# Shaping a minibinder for an archaeal lipid enzyme

Our starting design was a 70-residue minibinder that laid two of its three helices and a short tail against the target, geranylgeranylglyceryl phosphate synthase from Methanospirillum hungatei JF-1. Every structure and binding outcome here was predicted by computer, and none was measured.

Target sequence: MHTKWKTWAHVTKLDPDKHLTEDEIAEIATSGTDALILSGTLNITKDNMSQLRDQVKEYGLPLVVEPAGPESVIFHGIDLLYVASVMNTSDARWIVGKHRDWAMNPDIVWEKVIPEAYIVLNPNSAVGRVTGADCGISAEEVAAYASIADHYFKFPIVYIEYSGMYGNPDIVKRAGEAIDHAVLYYGGGIDSAEKAAEMAKYADTIVVGNAVYEKGVKTLLETVQAVQ

Starting binder: SEEFQEAYDEMRQFLIDLADDGDLDEMTLDNVLQEFSDYLDDLSDDEREEFEDLAQEMIEILASGQFFVF

Co-folded model of the target and the binder:
């Protein structure tokens, strides 16, 4: 697992607080998506995270937890834990402060932890509002944050986060041109094969989440097919 | 405006600090507006309304107890 995740082209984000039928889970898990990311904004706990893990584990896909906080961190039965630091904020607690607090209390399985350099670009998103991210920055400034994340901080992931909004492909392209070693992730508003194919030109890995719940599993399958 | 951005940034930090300390459930929208009355005096009616809407949204998000909000 240590380096296999770097080759993933398509990953599906599932919310522990949202309902999927057993048939829907089976279709998602057999869609051709490379991994599942268990992640959500509201009411996420170890219990519902563990329940979702147990629902999907039989399919043998790589499982990633991207926790909203310590309350949803699990290590057992998962392959990787993605933990974000927001690059484009002036509030140090979202860069490293909350991470320090986390590291003081729990047992951390560090070999499973993959840090993500988040560049948050949707001002109407919960993450944008809570972190105070400067979402109005230019493509040049996004590329500079990506370059610093990769060359200076040595983050293994640079993640362009648009949440539920479809972003500007030129921004993603220029971010990719600015990095050499990090894997470039894109998440936000991919709800069609056309959008999936477009962002896959510029990002190494595309993340599809909201479309599963808002448009259904058929739409997810179309986004998988578009990047194969 | 610059006045609105200052008021919003201060309110955001204030509510995040309360949530971190475990004190957010003591806070209502009215309490926030009283705390920030000096900032609000410099805002237009439209900006005050936006501030109120954002403050209420922030209270609801932070009450979830989240470490990050993705």
């Amino acid at each position: 697992m240590h380096t296999k995740w770097k080759t993933w082209a398509h990953v599906t984000k599932l919310d522990p607080d949202k309902h999927l039928t057993e048939d829907e889970i089976a279709e998602i898990a057999t869609s051709g998506t490379d991994a599942l990311i268990l992640s959500g904004t509201l009411n996420i706990t170890k219990d519902n995270m563990s329940q979702l893990r147990d629902q999907v584990k039989e399919y043998g896909l790589p499982l990633v937890v991207e926790p909203a906080g310590p309350e949803s961190v699990i290590f057992h039965g998962i392959d990787l834990l993605y933990v974000a630091s927001v690059m484009n904020t002036s509030d140090a607690r979202w860069i490293v402060g909350k991470h320090r607090d986390w590291a003081m209390n729990p047992d951390i399985v560090w070999e499973k932890v993959i840090p993500e350099a988040y560049i948050v670009l949707n001002p109407n998103s919960a993450v944008g509002r809570v972190t105070g991210a400067d979402c109005g920055i230019s493509a040049e400034e996004v590329a500079a944050y990506a370059s610093i994340a990769d060359h200076y901080f040595k983050f293994p992931i640079v993640y362009i986060e648009y949440s539920g909004m479809y972003g500007n492909p030129d921004i993603v392209k220029r971010a990719g041109e600015a990095i050499d070693h990090a894997v470039l992730y894109y998440g936000g508003g991919i709800d069609s094969a056309e959008k999936a194919a477009e962002m896959a030109k510029y990002a190494d890995t595309i993340v599809v989440g909201n479309a599963v719940y808002e448009k259904g599993v058929k739409t997810l399958l179309e986004t998988v097919q578009a990047v194969q | 405006s610059e006045e609105f951005q200052e008021a919003y940034d201060e309110m955001r930090q204030f509510l995040i600090d309360l949530a971190d300390d475990g004190d957010l459930d003591e806070m209502t929208l009215d309490n926030v507006l009283q705390e920030f009355s000096d900032y609000l005096d410099d805002l237009s009616d439209d900006e005050r309304e936006e501030f109120e809407d954002l403050a209420q949204e922030m209270i609801e998000i932070l009450a979830s107890g989240q470490f990050f909000v993705f």

On the binder's first helix, Arg12 paired with target Asp91, Ile16 rested against target Arg93 and Trp94, and Asp17 and Asp20 formed salt bridges to target Arg93, with Asp20 also reaching target Lys98. The third helix covered target Ala126, Arg129 and Val130. The tail, ending in Phe67, Phe68, Val69 and Phe70, ran along the loops around target Thr41 and Ala68.

Each round introduced mutations into the best binder so far, the current lead.

## Round 1

So, Ile16Gln + Phe67Leu versus the starting design: the variant was predicted to bind more weakly. It put a polar group where Ile16 had met target Trp94 and removed a ring from beside target Pro70 and Lys98. Either could have cost hydrophobic contact, but the variant could not be placed reliably.

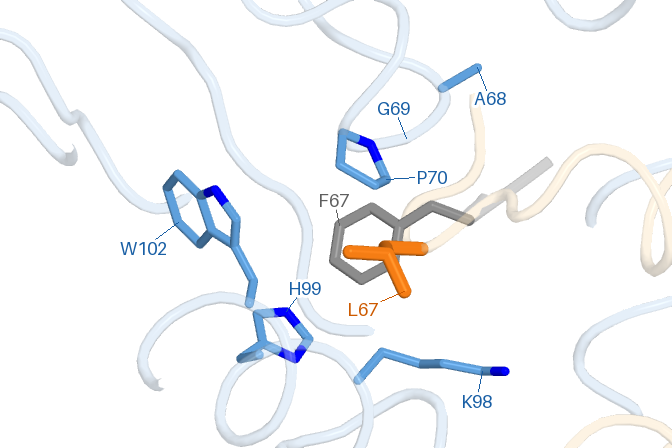
Phe67Leu, with the old side chain gray, the new one orange, and target residues including Pro70 and Lys98 blue. Dashes in these pictures mark polar contacts in a single prediction; the discussion ignores those that don't recur across predictions.

## Round 2

Let's talk about Gln13Tyr + Phe68Glu. It left predicted binding about the same. Gln13 had only grazed target Asp91 and Arg93, and Phe68 had held target Ala68 through a backbone hydrogen bond. Perhaps neither side chain contributed much, though the new arrangement was uncertain.

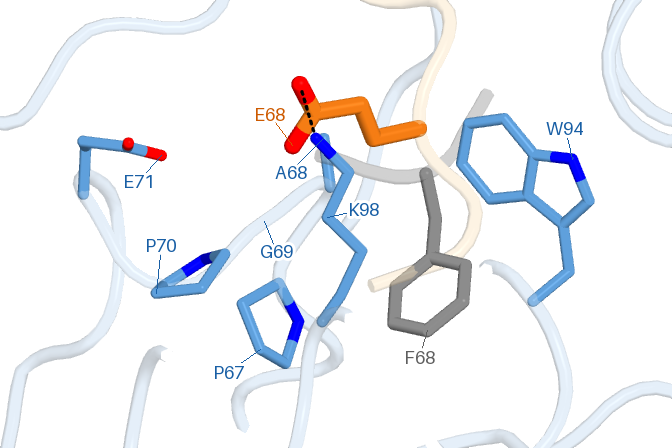
Phe68Glu beside target Ala68, Glu71 and Lys98.

## Round 3

When introduced into this binder, Glu57Asp + Phe68Met had no clear effect on modelled binding. Aspartate kept the charge that had paired Glu57 with target Arg129, and methionine kept the tail hydrophobic. With no dependable placement, we could not tell which contacts survived.

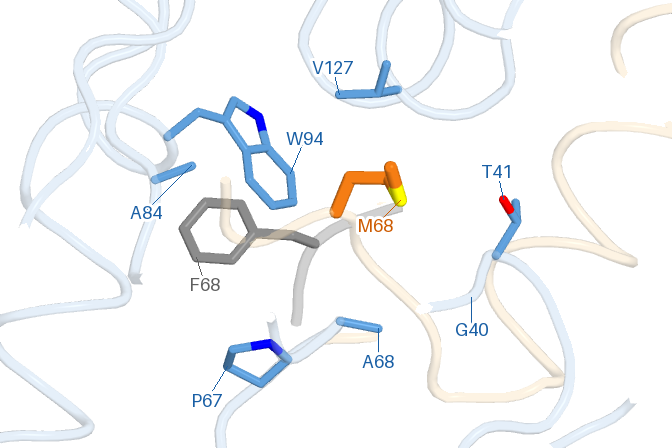
Phe68Met with target Thr41, Ala68 and Trp94.

## Round 4

Now, Ile16Val + Gln66Asn versus the starting design: the variant was predicted to bind more tightly, and became the current lead. The smaller Val16 still touched target Arg93 and Trp94. In the tail, position 66 traded a hydrogen bond to target Thr41 for one from its own backbone to target Glu71, while binder Phe67 reached target Trp94. The shorter side chains may have let the binder settle differently, but neither was tested alone.

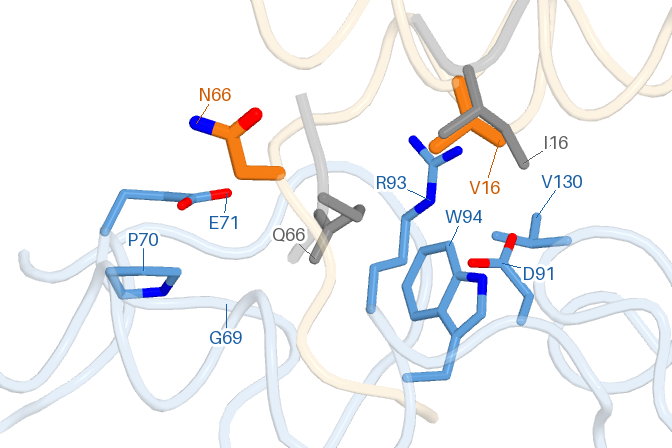
Gln66Asn and Ile16Val with target Glu71, Arg93 and Trp94.

## Round 5

Let's turn to Met58Leu + Phe70Val. It helped predicted binding, and both mutations were carried forward. Leu58, on the third helix, kept methionine's contacts with target Arg129 and Val130. At the tail's tip, Phe70 had touched only target Thr41, whereas Val70 also reached target Ala126, Val127 and Val130. Binder Val69 gained a backbone hydrogen bond with target Ala68, suggesting that the pair seated the tail better.

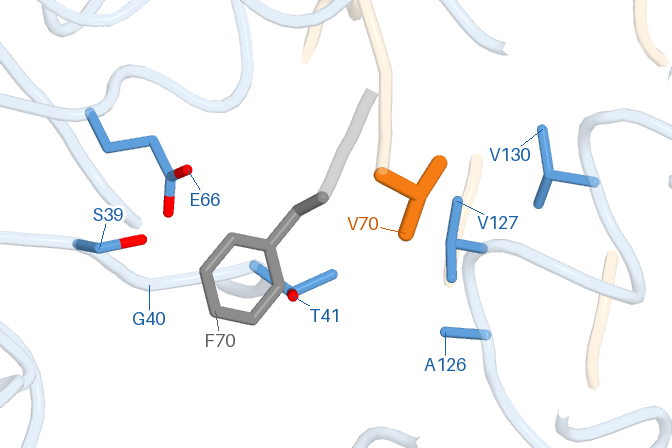
Phe70Val among target Thr41, Ala126, Val127 and Val130.

## Round 6

Added to the current lead, Leu24Ile + Glu60Leu made little difference to computed binding. Neither position, one in a loop and one on the third helix, held the target steadily before or after. A few contacts changed elsewhere, with no evident net effect.

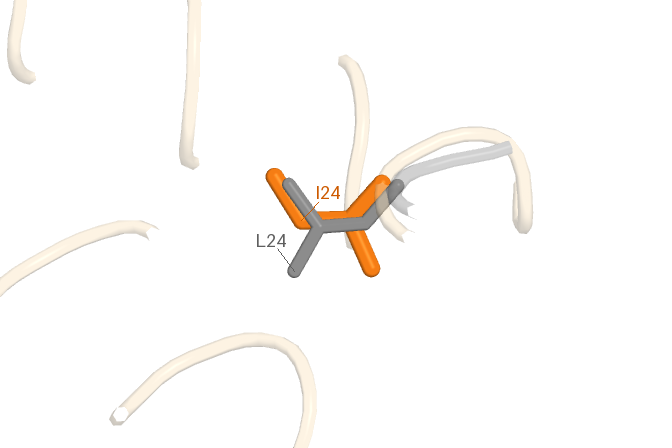
Leu24Ile, with no target residue near enough to draw.

## Round 7

So, Glu60Leu + Ser64Gln versus the current lead: they were predicted to bind about equally. Leu60 made no lasting contact. At the end of the third helix, Gln64 leaned on target Leu42 as serine had, so its extra length found no new partner here.

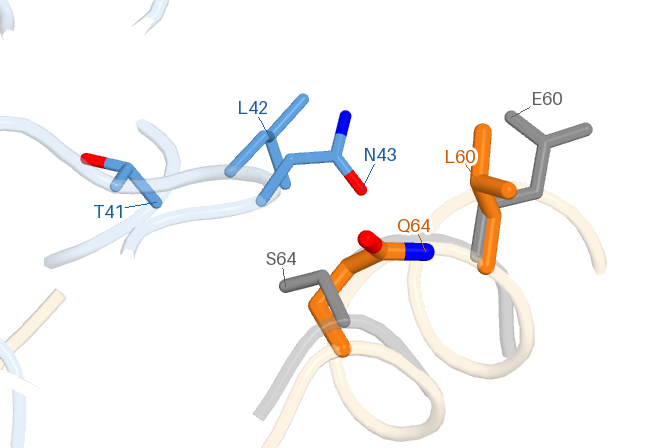
Ser64Gln and Glu60Leu with target Thr41, Leu42 and Asn43.

## Round 8

Consider Tyr8Phe + Ser64Gln. It hardly changed expected binding. Losing the hydroxyl at position 8, on the first helix, removed a hydrogen bond to the backbone of target Arg129, and binder Arg12 lost its salt bridge. Gln64 gained a hydrogen bond to the backbone of target Asn43, so gains and losses may have cancelled.

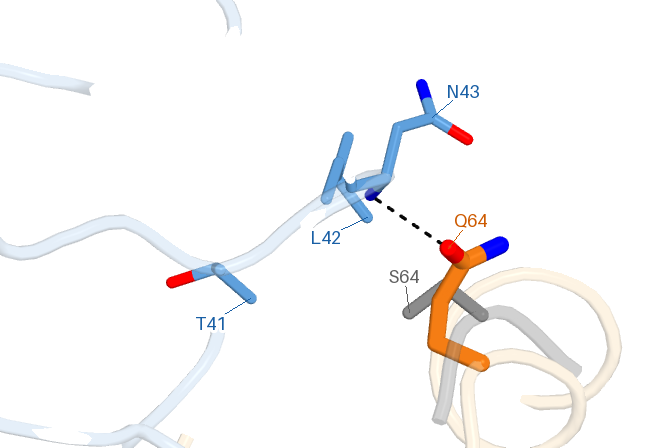
Ser64Gln beside target Leu42 and Asn43.

## Round 9

When introduced into the current lead, Asp17Gln + Phe68Gln had no appreciable effect on predicted binding. By now Phe68 occupied a pocket that included target Pro67, Pro70, Val83, Lys98 and Trp102. Gln68 kept only the backbone bond to target Ala68 and contact with target Lys98, while Gln17 gave up the salt bridge to target Arg93. The binder shifted, bringing its Glu57 and Ile61 against target Arg129, which perhaps compensated.

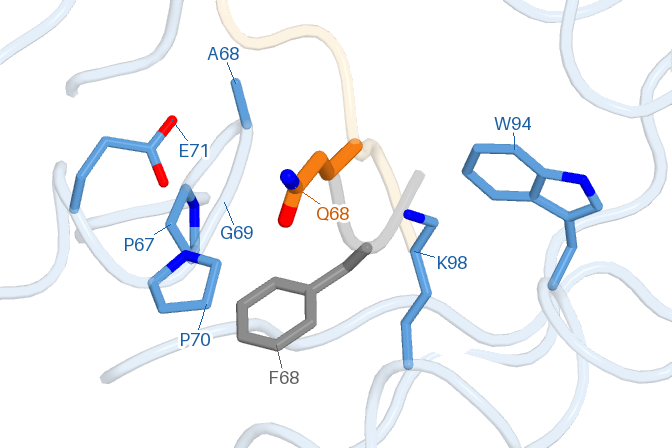
Phe68Gln with target Ala68, Pro70 and Lys98.

## Round 10

Next, Arg12His + Phe67Gly + Phe68Ile versus the current lead: the variant was predicted to bind far more weakly. It lost the arginine that paired with target Asp91, the ring against target Trp94 and the ring in the pocket. Glycine may also have loosened the tail. No trustworthy arrangement emerged, and we could not apportion the blame.

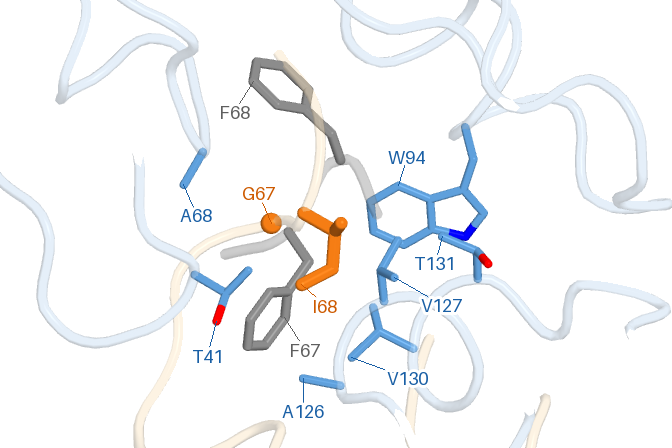
Phe68Ile and Phe67Gly near target Thr41, Ala68 and Trp94, with the old binder laid onto the new pose.

## Round 11

Let's talk about Ser64Asn + Val70Phe. It left modelled binding essentially unchanged. Asn64 hydrogen-bonded to the backbone of target Asn43, while the restored Phe70 gained target Ala68 but lost target Ala126 and Val130. Valine at the tip was apparently dispensable, at least in this pairing.

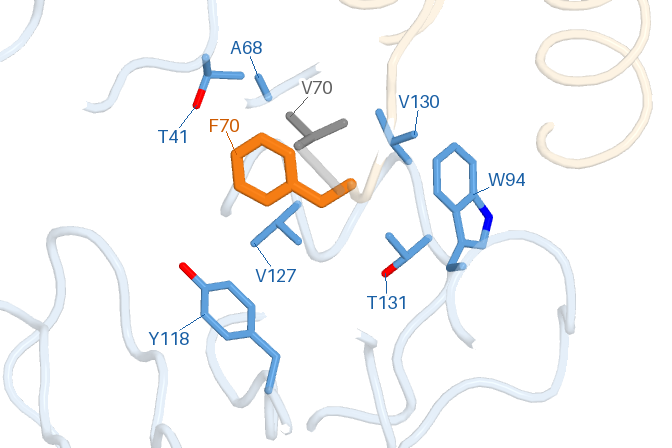
Val70Phe among target Thr41, Ala68 and Val127.

## Round 12

Introduced together, Asp38Gly + Glu49Ala + Ser64Gln slightly improved predicted binding, and the variant became the current lead. Gln64 kept serine's contact with target Leu42, and its amide reached the backbone of target Asn43. Positions 38 and 49, on the second and third helices, had no stable target contact before or after. Since Ser64Gln had brought no gain in other company, we could not credit it alone.

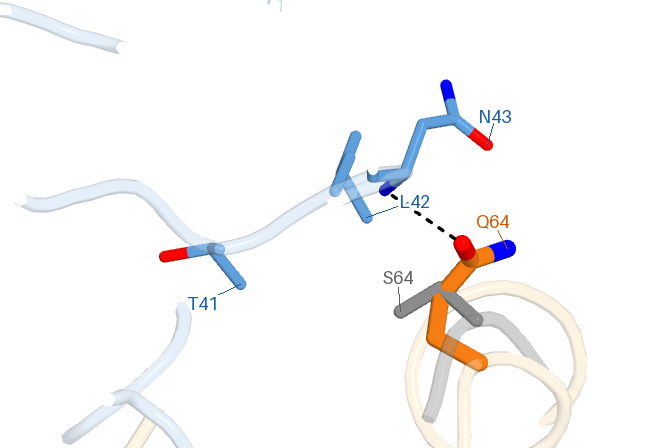
Ser64Gln with target Thr41, Leu42 and Asn43.

## Round 13

So, Glu10Ala + Ser37Ala versus the current lead: computed binding was about the same. Alanine generally suits helices, but these sites on the first and second helices did not engage the target in either form.

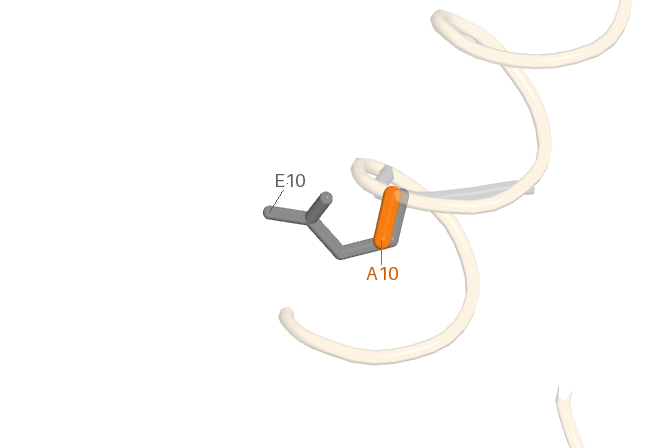
Glu10Ala, with no target residue within drawing range.

## Round 14

Let's look at Val16Ile + Phe68His. It hurt predicted binding badly. Position 16, which had faced target Arg93 and Trp94, regained its original bulk, and the pocket's phenylalanine became a smaller, more polar ring. Polarity alone seemed a poor explanation, because glutamine had been tolerated there. The variant's placement was too uncertain to settle the cause.

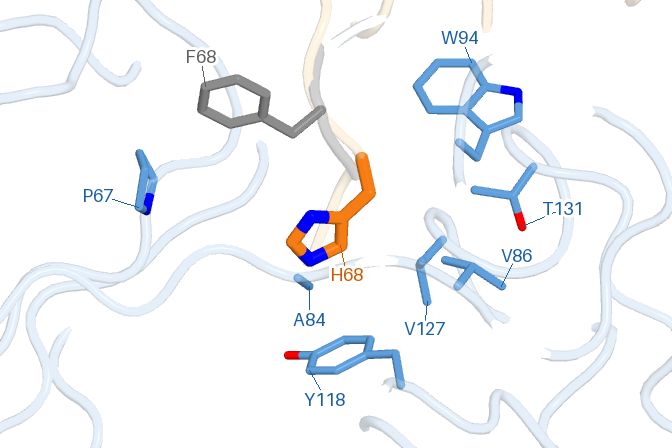
Phe68His with target Pro67, Trp94 and Tyr118.

## Round 15

In this binder, Tyr8Glu + Leu54Ile had little effect on expected binding. Ile54, on the third helix, met target Arg129 just as leucine had. Glu8 scarcely reached that arginine despite its opposite charge, and tyrosine's hydrogen bond disappeared. Binder Arg12 left target Asp91 and bonded to the backbone of target Arg129, possibly softening the loss.

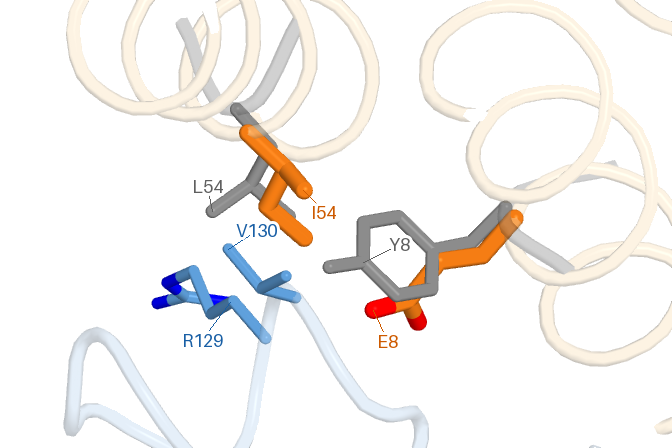
Leu54Ile and Tyr8Glu beside target Arg129 and Val130.

## Round 16

Now, Gly65Lys + Phe68Asp + Val70Trp versus the current lead: the variant was predicted to bind much more weakly. The binder shifted, Lys65 formed a salt bridge with target Glu71, and Trp70 left the patch around target Val127 for the pocket Phe68 had filled. Asp68 ended up near target Glu161. Repulsion between those acids, along with hydrogen bonds lost by binder Arg12, Gln64 and Asn66, plausibly outweighed the gains.

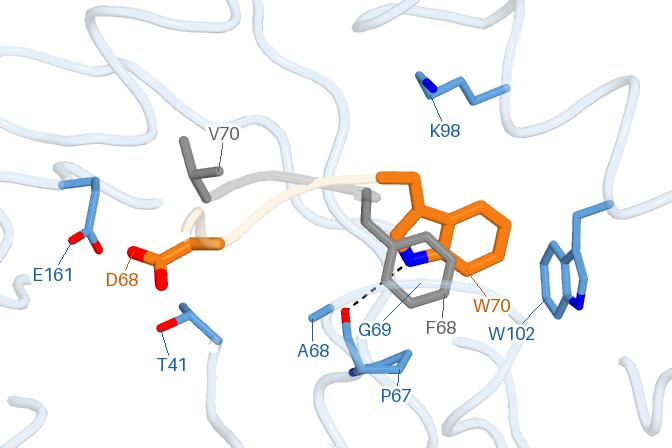
Val70Trp and Phe68Asp near target Thr41, Trp102 and Glu161, with the old binder laid onto the new pose.

## Round 17

Let's take Tyr39Glu + Leu54Ile. It helped predicted binding, and the variant became the current lead. The contacts did not explain why: position 39, on the second helix, had no consistent target partner, and Ile54 simply kept leucine's contact with target Arg129.

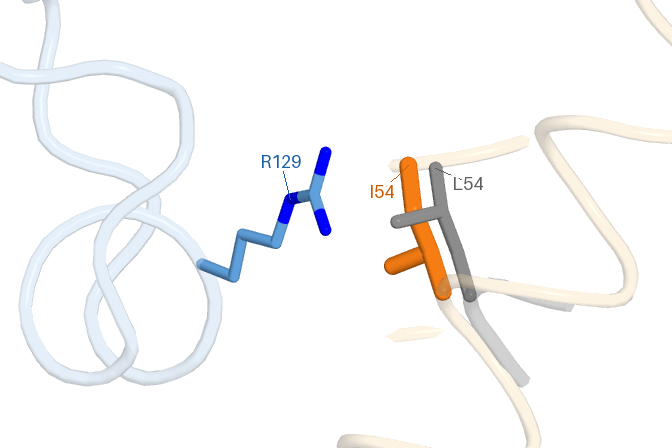
Leu54Ile beside target Arg129.

## Round 18

When added to the current lead, Ser37Ala + Glu60Leu left modelled binding much as it was. Position 37 stayed out of the interface, while Leu60 now touched target Leu42. Binder Ile61 gained target Thr41, but binder Phe67 lost target Trp94, perhaps an even trade.

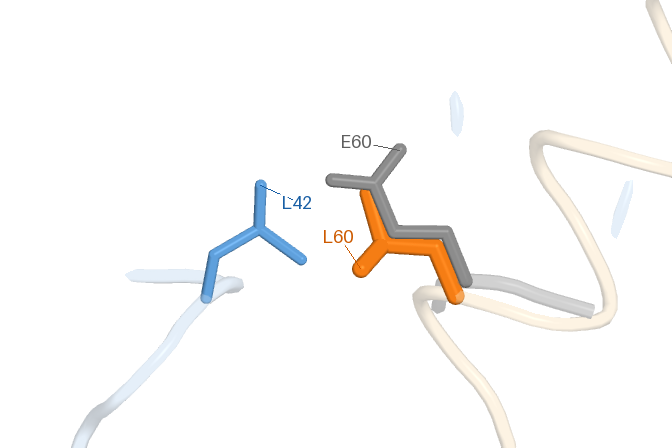
Glu60Leu beside target Leu42.

## What this target wants from a binder

The best design came from round 17 and carried Ile16Val + Asp38Gly + Tyr39Glu + Glu49Ala + Leu54Ile + Met58Leu + Ser64Gln + Gln66Asn + Phe70Val. It was predicted to bind far better than the start, with moderate confidence in its interface.

Final binder: SEEFQEAYDEMRQFLVDLADDGDLDEMTLDNVLQEFSGELDDLSDDERAEFEDIAQELIEILAQGNFFVV

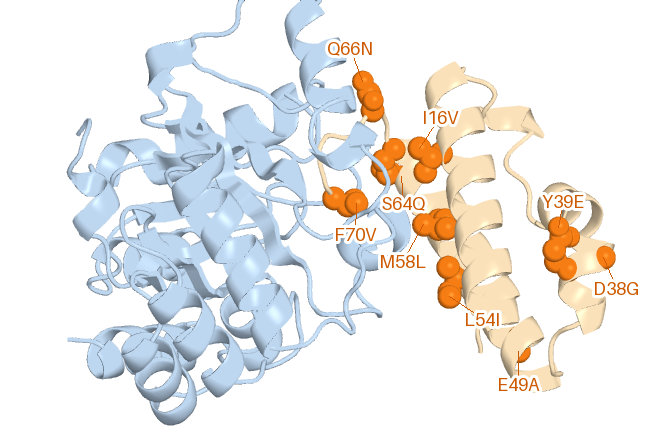
The final complex, with the target pale blue, the binder pale orange, and side chains that differ from the start as orange spheres.

On the first helix, the predictions favored complementary charges around a small hydrophobic residue: Arg12 for target Asp91, Asp20 for target Arg93 and Lys98, and Val16 against target Trp94. Some salt bridges, including Asp17's, could be lost without clear cost. On the third helix, they favored aliphatic side chains at 54, 58 and 61 over target Ala126, Arg129 and Val130, with an acid at 57 for target Arg129 and an amide at 64 for target Asn43.

In the tail, they favored Asn66 followed by hydrophobic residues, with backbone bonds to target Ala68. Phe67 lay against target Trp94, Phe68 filled the pocket by target Trp102, Val69 met target Val86 and Tyr118, and Val70 covered target Thr41 and Val127.

Above all, the predictions argued against replacing the seated Phe68 while changing other interface positions. Every large drop involved such a combination, although Asp17Gln + Phe68Gln was tolerated. Both variants that replaced Phe67 also fared worse, so the safer choice in these predictions was to keep both rings.